User: The target is a quercetin dioxygenase-like cupin family protein from Hyphomicrobiales: MTSIKGFASGIGALSVPSGMTAKAVRRVTRAAAVALVAAAMGASPAIAQDREQVRIAFEHALPNVEGKRIVAVTVTYPPGGKSLPHHHAASAFIYAYVLSGAIRSQVGNDPAKVYHAGEGFYEMPGSHHSISENASEKEPASLLAVFVVDSKDEPLTTPDKAPGSR
The starting nanobody is: QVQLVESGGGLVQAGGSLRLSCAASGRTGLILLVGWFRQAPGKERDIVAAINRLSGEPYYADSVKGRFTISRDNAKNTVYLQMNSLKPEDTAVYYCNAGNNNNLEDLYGDSWGQGTQVTVSS

Co-folded model of the target and the binder:
């Protein structure tokens, strides 16, 4: 989620299916116009945000632990999809559970590992998440990430090397 | 259900500034992206800026880069659009919208609030 193509970007390449309604066509047309402008400004190659879809599933303050909140997101990777290198809020303790497919992940100093559906891994506060990607070039993969974090600790994720990095 | 209310519009002379607010209520824990859009008379509604509520990472349309700044206050469930160096062509009704994923095109929905009028006089 770096530059305009990180978590905030939905610009990816679009095709307009035959038979789309006028409303759907307008939506697609506007998104395509935004993508064209980004490409004209030297936007990065095909590792665009359409390769990684993030959906918020839940956020709430912890009623039984003062000053903490829980945030849960699902992350879906298309075949060959990758997250950009990133770090999380300094107080965040994160549990990730693979929902489908296989995820390759490297956290801290541990070797990268492949996790299959039903397996999980965690990230201690202050650790770096250098690899998070679909382990397959052929099948999609998804995971649920659950953050427990100080309520005032923001932002939740930050691209490595400041805005505009890879 | 999430409800979004735009405010902060008004009449301002060219070169002036305004700050718009998008206040969210209801199931706000499901909001990932918030975007500002504008629609001038006879024109389509077009994106101006967007922000990822969790990462803080912004997006800006080329026509507003360097003049507008989007920001968020998650404690207040509010997203702001600071508009500086306003031009007559910024005159429009401004709307916000929200989505639960990181796809910018999904912010172009069929359901929109009343918006807030911004009028920039020469």
């Amino acid at each position: 989620m770096t530059s305009i193509k990180g978590f905030a970007s939905g610009i990816g390449a679009l095709s307009v299916p035959s038979g789309m309604t006028a409303k759907a066509v307008r939506r697609v047309t506007r998104a395509a116009a935004v993508a064209l402008v980004a490409a004209a400004m030297g936007a990065s190659p095909a590792i665009a945000q359409d390769r990684e879809q993030v959906r918020i599933a839940f956020e709430h303050a912890l009623p039984n632990v003062e000053g903490k909140r829980i945030v849960a997101v699902t992350v879906t990777y298309p075949p060959g999809g990758k997250s950009l290198p990133h770090h999380h809020a300094a107080s965040a303790f994160i549990y990730a559970y693979v929902l489908s497919g296989a995820i390759r992940s490297q956290v801290g100093n541990d070797p990268a590992k492949v996790y299959h559906a039903g397996e999980g891994f965690y990230e201690m506060p202050g650790s770096h998440h250098s690899i998070s990607e679909n382990a397959s070039e052929k099948e999609p993969a998804s995971l649920l990430a659950v953050f427990v974090v100080d309520s005032k600790d923001e932002p939740l994720t930050t691209p490595d090397k400041a805005p505009g990095s890879r | 259900q999430v409800q979004l209310v735009e405010s902060g519009g008004g009449l301002v002379q060219a070169g002036g500034s305004l700050r718009l607010s998008c206040a969210a209520s209801g199931r706000t824990g499901l909001i990932l992206l918030v975007g500002w859009f504008r629609q001038a008379p006879g024109k389509e509604r077009d994106i101006v800026a967007a922000i990822n509520r969790l990462s803080g990472e912004p997006y800006y349309a080329d026509s507003v880069k360097g003049r507008f700044t989007i920001s968020r206050d998650n404690a207040k469930n509010t997203v702001y659009l600071q508009m500086n160096s306003l031009k007559p062509e910024d005159t429009a009704v401004y709307y916000c919208n929200a989505g639960n994923n990181n796809n910018l095109e999904d912010l172009y929905g069929d359901s929109w609030g009343q918006g807030t009028q911004v009028t920039v006089s020469s």
How does it sit?

Expert: All the structures and binding effects here come from computation, not measurement. Numbering runs sequentially along each chain, without an antibody scheme.

CDR3 follows the target strand from Gln53 to Ile56, with backbone hydrogen bonds from binder Asn100 and Asn102. Binder Leu32 and Leu54 both lie against target Ile56, and Leu54 also pairs its backbone with target Leu156. Salt bridges link binder Arg53 to target Glu59, binder Arg72 to target Glu154, and binder Glu44 and Asp46 to target Arg30. This design is the initial reference.

User: What do E57I and N101T do together?

Expert: The mutant ranks better and becomes the reference. In CDR2, Glu57 only grazes the target, whereas Ile57 rests on target Pro159, a suitably nonpolar partner. In CDR3, Thr101 keeps Asn101's contact with target Arg55. The pose also changes, and neither edit can be credited alone.

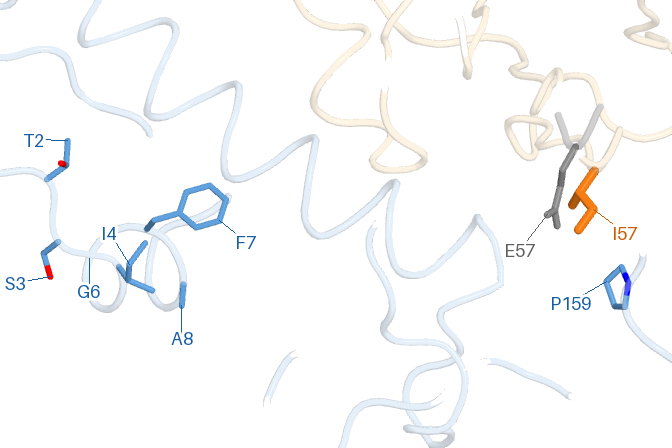
E57I near target Pro159, Phe7 and Ala8, with the old side chain gray, the new one orange and target residues blue. Throughout, dashed lines are the polar contacts of just the one model drawn; the text counts only contacts that most of the models share.

User: How about S55L with D106L?

Expert: Predicted affinity decreases sharply. Binder position 55 only skims target Pro155 and Thr157 either way, and position 106 in CDR3 has no consistent partner. The pose differs, but these contacts don't explain the loss.

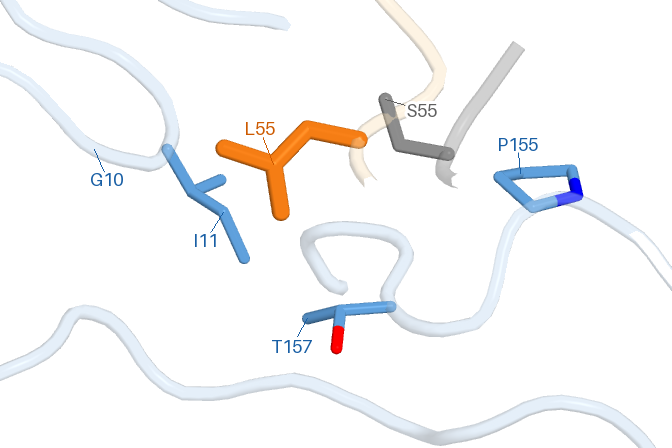
S55L near target Ile11, Pro155 and Thr157.

User: And G29E with N102S?

Expert: The pair is predicted to be neutral, so the reference stands. CDR1 position 29 remains peripheral. In a different pose, binder Ser102 gives up target Glu52 and Gln53 but keeps the hydrogen bonds to Val54, which may be the more important ones.

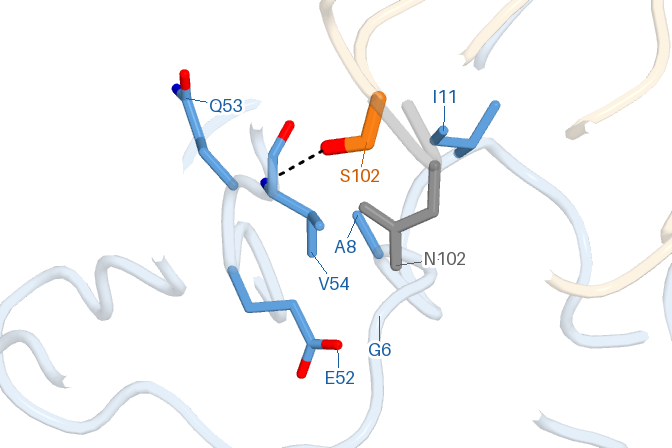
N102S beside target Glu52, Gln53 and Val54.

User: What happens with Y59F and T101E?

Expert: They give a large predicted loss. CDR2 position 59 has no stable contact before or after. Binder Glu101 adds a salt bridge to target Arg55, but the pose changes, and an attractive charge pair does not guarantee a better design.

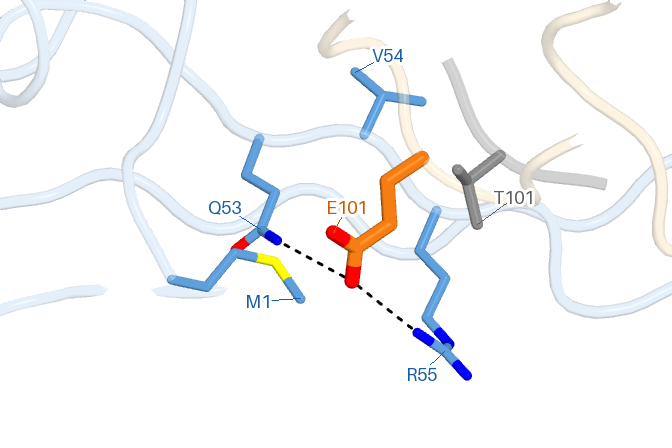
T101E beside target Gln53, Val54 and Arg55.

User: Consider L32D, L54F and N103H.

Expert: This mutant ranks worse. In a new pose, binder Phe54 trades target Ile56 for neighbours including Val73 and Phe147, while binder His103 moves its hydrogen bond from target Gln53 to the Glu52 backbone. In CDR1, Asp32 loses target Val54 and puts a charge against nonpolar Ile56, a plausible cost, though it isn't isolated.

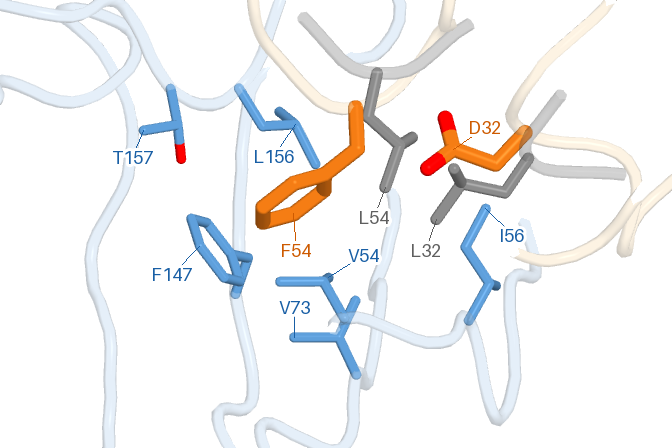
L54F and L32D among target Val54, Ile56, Val73, Phe147 and Leu156.

User: What about N102D alone?

Expert: It is predicted to be harmless, without displacing the reference. The pose shifts and binder Asp102 drops the hydrogen bond to target Glu52, yet still holds the Val54 backbone. As with serine, a small polar side chain seems sufficient.

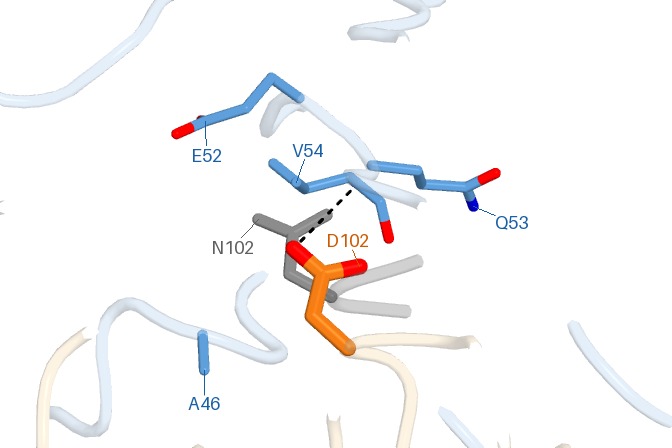
N102D beside target Glu52, Gln53 and Val54.

User: And S55N?

Expert: Predicted affinity increases, and this becomes the reference. Like the serine, binder Asn55 only brushes target Pro155 and Thr157. The pose changes, but the local contacts offer no explanation for the gain.

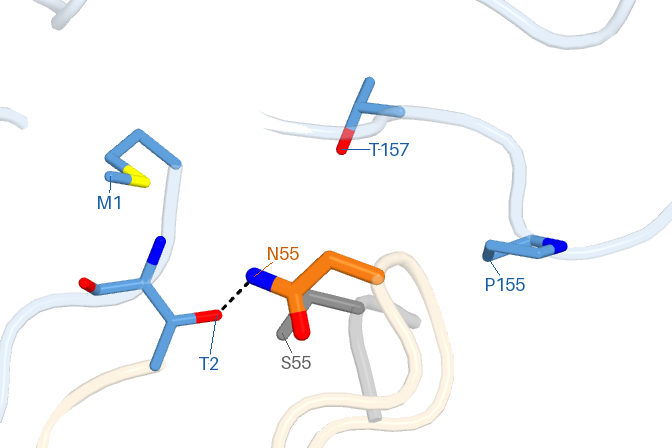
S55N near target Pro155 and Thr157.

User: How do L32A, N52V and E105L fare?

Expert: They are predicted to be strongly deleterious. The pose changes, with CDR2's Val52 finding target Gly12 and Leu14, and CDR3's Leu105 finding target Val25 and Ala33. Binder Ala32 loses target Val54, as Asp32 does, so leucine's reach may matter, though the edits can't be separated.

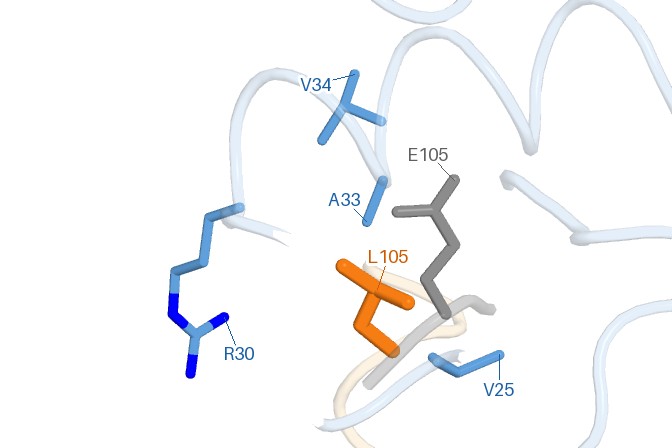
E105L near target Val25, Arg30 and Ala33, with the old binder laid onto the new pose.

User: What about R53I with D106I?

Expert: The result is a predicted loss. In CDR2, Arg53 pairs with target Glu59, despite the like charge of target Arg69 nearby. Ile53 has no lasting contact in the new pose, and binder position 106 has none either way. The missing salt bridge is a likely cause.

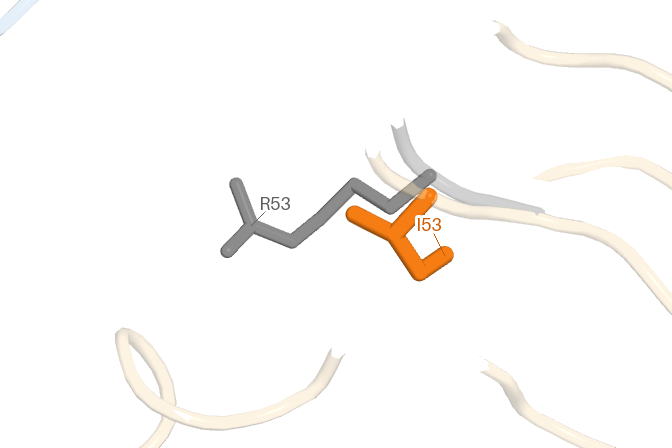
R53I with the old binder laid onto the new pose and no target residue close enough to draw.

User: Take G29K, Y59D and N102L.

Expert: That mutant ranks far worse. In another pose, binder Lys29 stays peripheral and binder Asp59 meets target Phe7. Binder Leu102 touches target Val54 but loses the hydrogen bonds to the strand. Its side chain cannot form any, which may contribute.

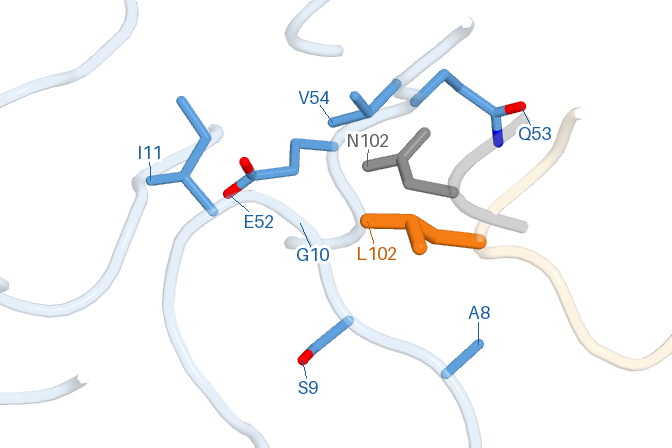
N102L beside target Glu52, Gln53 and Val54.

User: What do G56N, N103D and L104F give?

Expert: They give a predicted gain, and all three carry forward into the reference. In CDR2, Asn56 settles on target Pro155, which the glycine hardly reaches. In CDR3, Asp103 exchanges a faint contact with target Gln53 for salt bridges to Lys23 and Arg27, and Phe104 lies against target Arg30, where the leucine has no regular partner.

As the pose shifts, binder Glu105 engages target Lys23 and Arg26, and binder Asp46 pairs with Arg30. An acidic loop suits this basic helix, although no single edit is isolated.

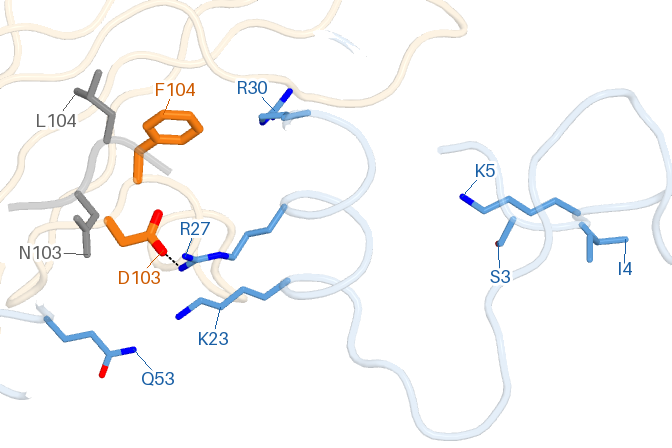
N103D and L104F near target Lys23, Arg27, Arg30 and Gln53.

User: How does L54I compare?

Expert: It is predicted to be neutral, leaving the reference unchanged. Binder Ile54 preserves the contact with target Ile56 and the backbone bonds to Leu156 and Thr157, and also nestles against Leu156. Either branched hydrophobic side chain seems to fit.

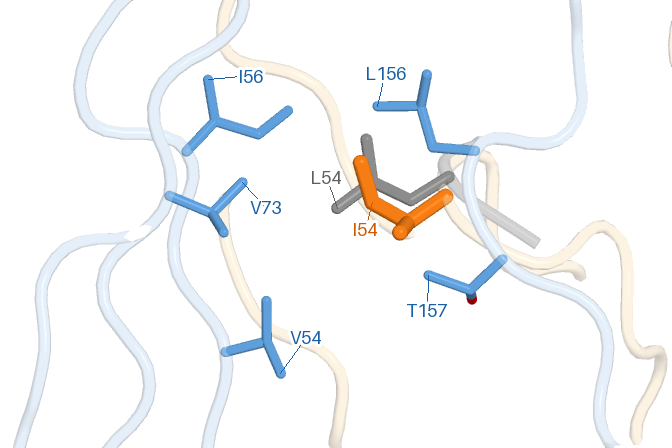
L54I among target Val54, Ile56, Val73, Leu156 and Thr157.

User: And R53I with N102Y?

Expert: Predicted affinity decreases greatly. No reliable pose emerges, so the new contacts are unknown. Isoleucine cannot keep the salt bridge to target Glu59, and tyrosine may be too bulky where binder Asn102 fits against the strand.

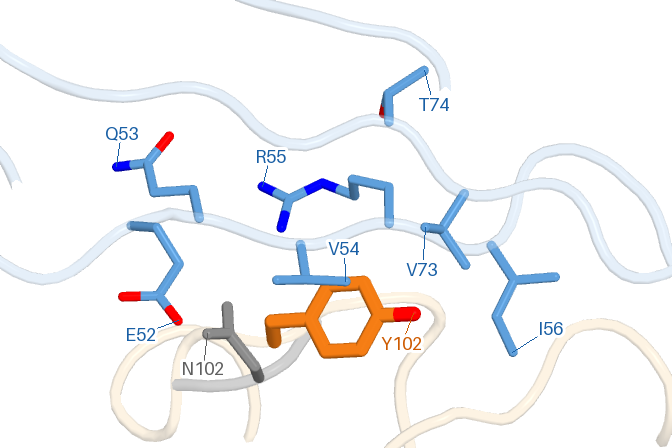
N102Y near target Glu52, Gln53 and Val54, with the mutant laid onto the earlier design's pose.

User: What does R53Q do by itself?

Expert: It is predicted to be harmful. Binder Gln53 loses target Glu59 and finds no replacement, while the shifted pose also separates binder Asp46 from target Arg30. Since glutamine is polar but uncharged, this suggests that arginine's charge or reach matters.

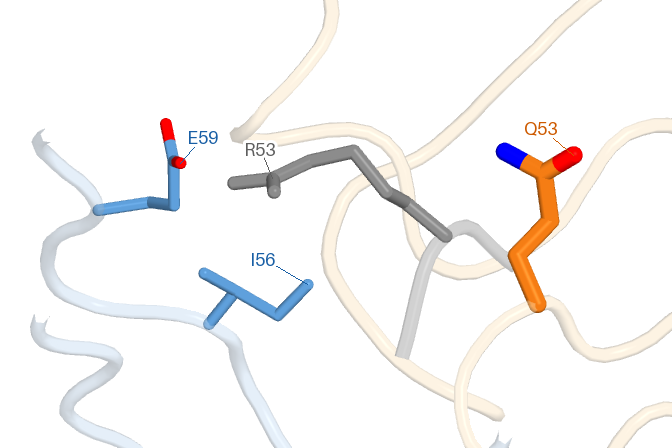
R53Q near target Ile56 and Glu59.

User: How about L54S?

Expert: This edit ranks far worse. Binder Ser54 keeps the backbone bond to target Thr157 but loses Leu156 and the packing on Ile56. The pose shifts, and binder Arg53 swaps target Glu59 for Glu154. Given that isoleucine is tolerated, nonpolar bulk here probably anchors CDR2.

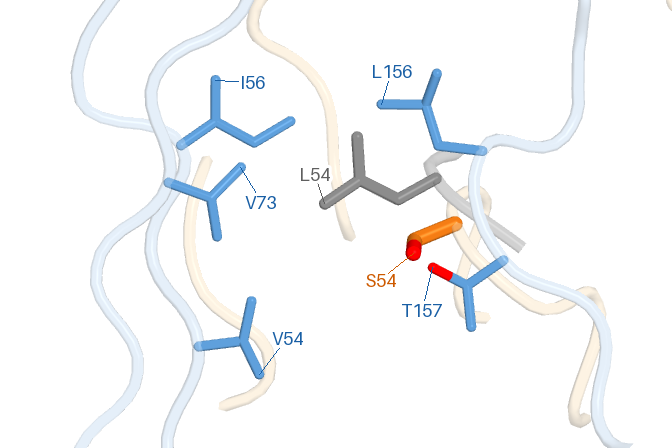
L54S among target Val54, Ile56, Val73, Leu156 and Thr157.

User: And T101H?

Expert: Predicted affinity decreases. In the current reference, binder Thr101 hydrogen-bonds to target Arg55, whereas His101 makes only glancing contact. With the shift in pose, binder Glu105 also loses its bonds to target Arg26. The ring may fit less well than a compact side chain.

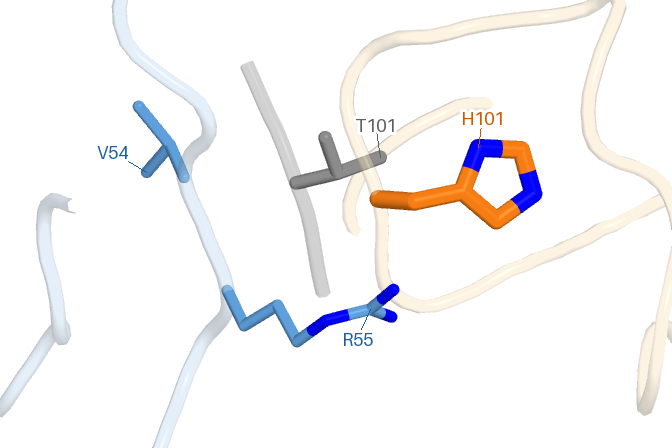
T101H beside target Val54 and Arg55.

User: What happens with N100Y?

Expert: It is predicted to be deleterious. Binder Asn100 packs and hydrogen-bonds with target Arg55 and Ile56, but Tyr100 scarcely meets them. The pose shifts and binder Glu105 lets go of target Arg26, so the larger residue may unseat CDR3.

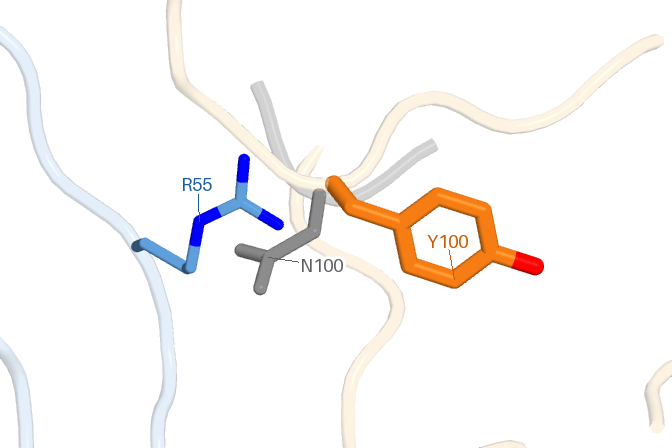
N100Y near target Arg55, with the old binder laid onto the new pose.

User: What about R53M, I57F and N100D?

Expert: The mutant ranks worse. Binder Asp100 gains a salt bridge to target Arg55, but binder Met53 loses the one to Glu59, and binder Phe57 moves from target Pro159 to Pro163 in a shifted pose. The result with R53Q makes arginine's removal a likely contributor.

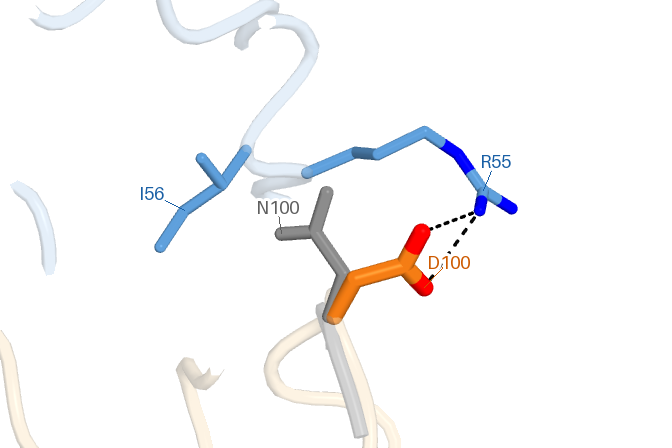
N100D beside target Arg55 and Ile56, with the old binder laid onto the new pose.

User: Which design is best overall?

Expert: The reference carrying S55N, G56N, E57I, N101T, N103D and L104F ranks far better than the start, with a confidently predicted interface.
Its sequence is: QVQLVESGGGLVQAGGSLRLSCAASGRTGLILLVGWFRQAPGKERDIVAAINRLNNIPYYADSVKGRFTISRDNAKNTVYLQMNSLKPEDTAVYYCNAGNTNDFEDLYGDSWGQGTQVTVSS

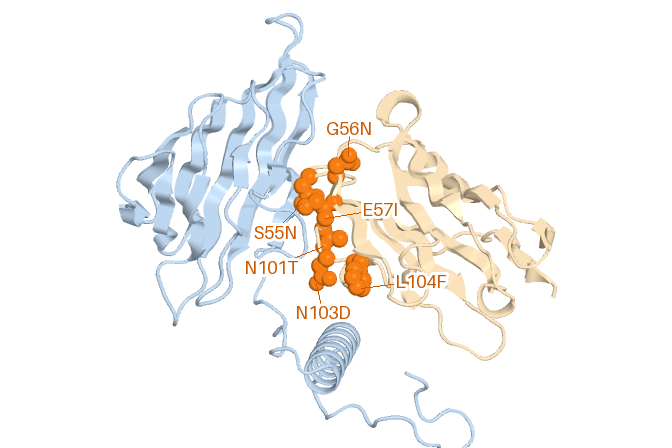
The whole final complex, with the target pale blue, the binder pale orange and side chains differing from the start as orange spheres.

User: What does this target want from a binder?

Expert: Along the target's Gln53 to Ile56 strand, the predictions favor compact polar residues in CDR3: Asn100, Thr101, and asparagine, serine or aspartate at 102. Around target Ile56, they favor leucine or isoleucine at binder position 54 and, less certainly, Leu32. Binder Arg53 is preferred opposite target Glu59, and binder Asn55, Asn56 and Ile57 line the target's Pro155 to Pro159 stretch.

The target helix bearing Lys23, Arg26, Arg27 and Arg30 is met by binder Asp46, Asp103, Glu105 and Asp106, with Phe104 on Arg30, though their individual contributions are unresolved.

The predictions disfavor removing binder Arg53, shrinking position 54 to serine, or putting bulky residues at 100 to 102. They also caution against trusting one new salt bridge or hydrophobic contact when the rest of the interface moves.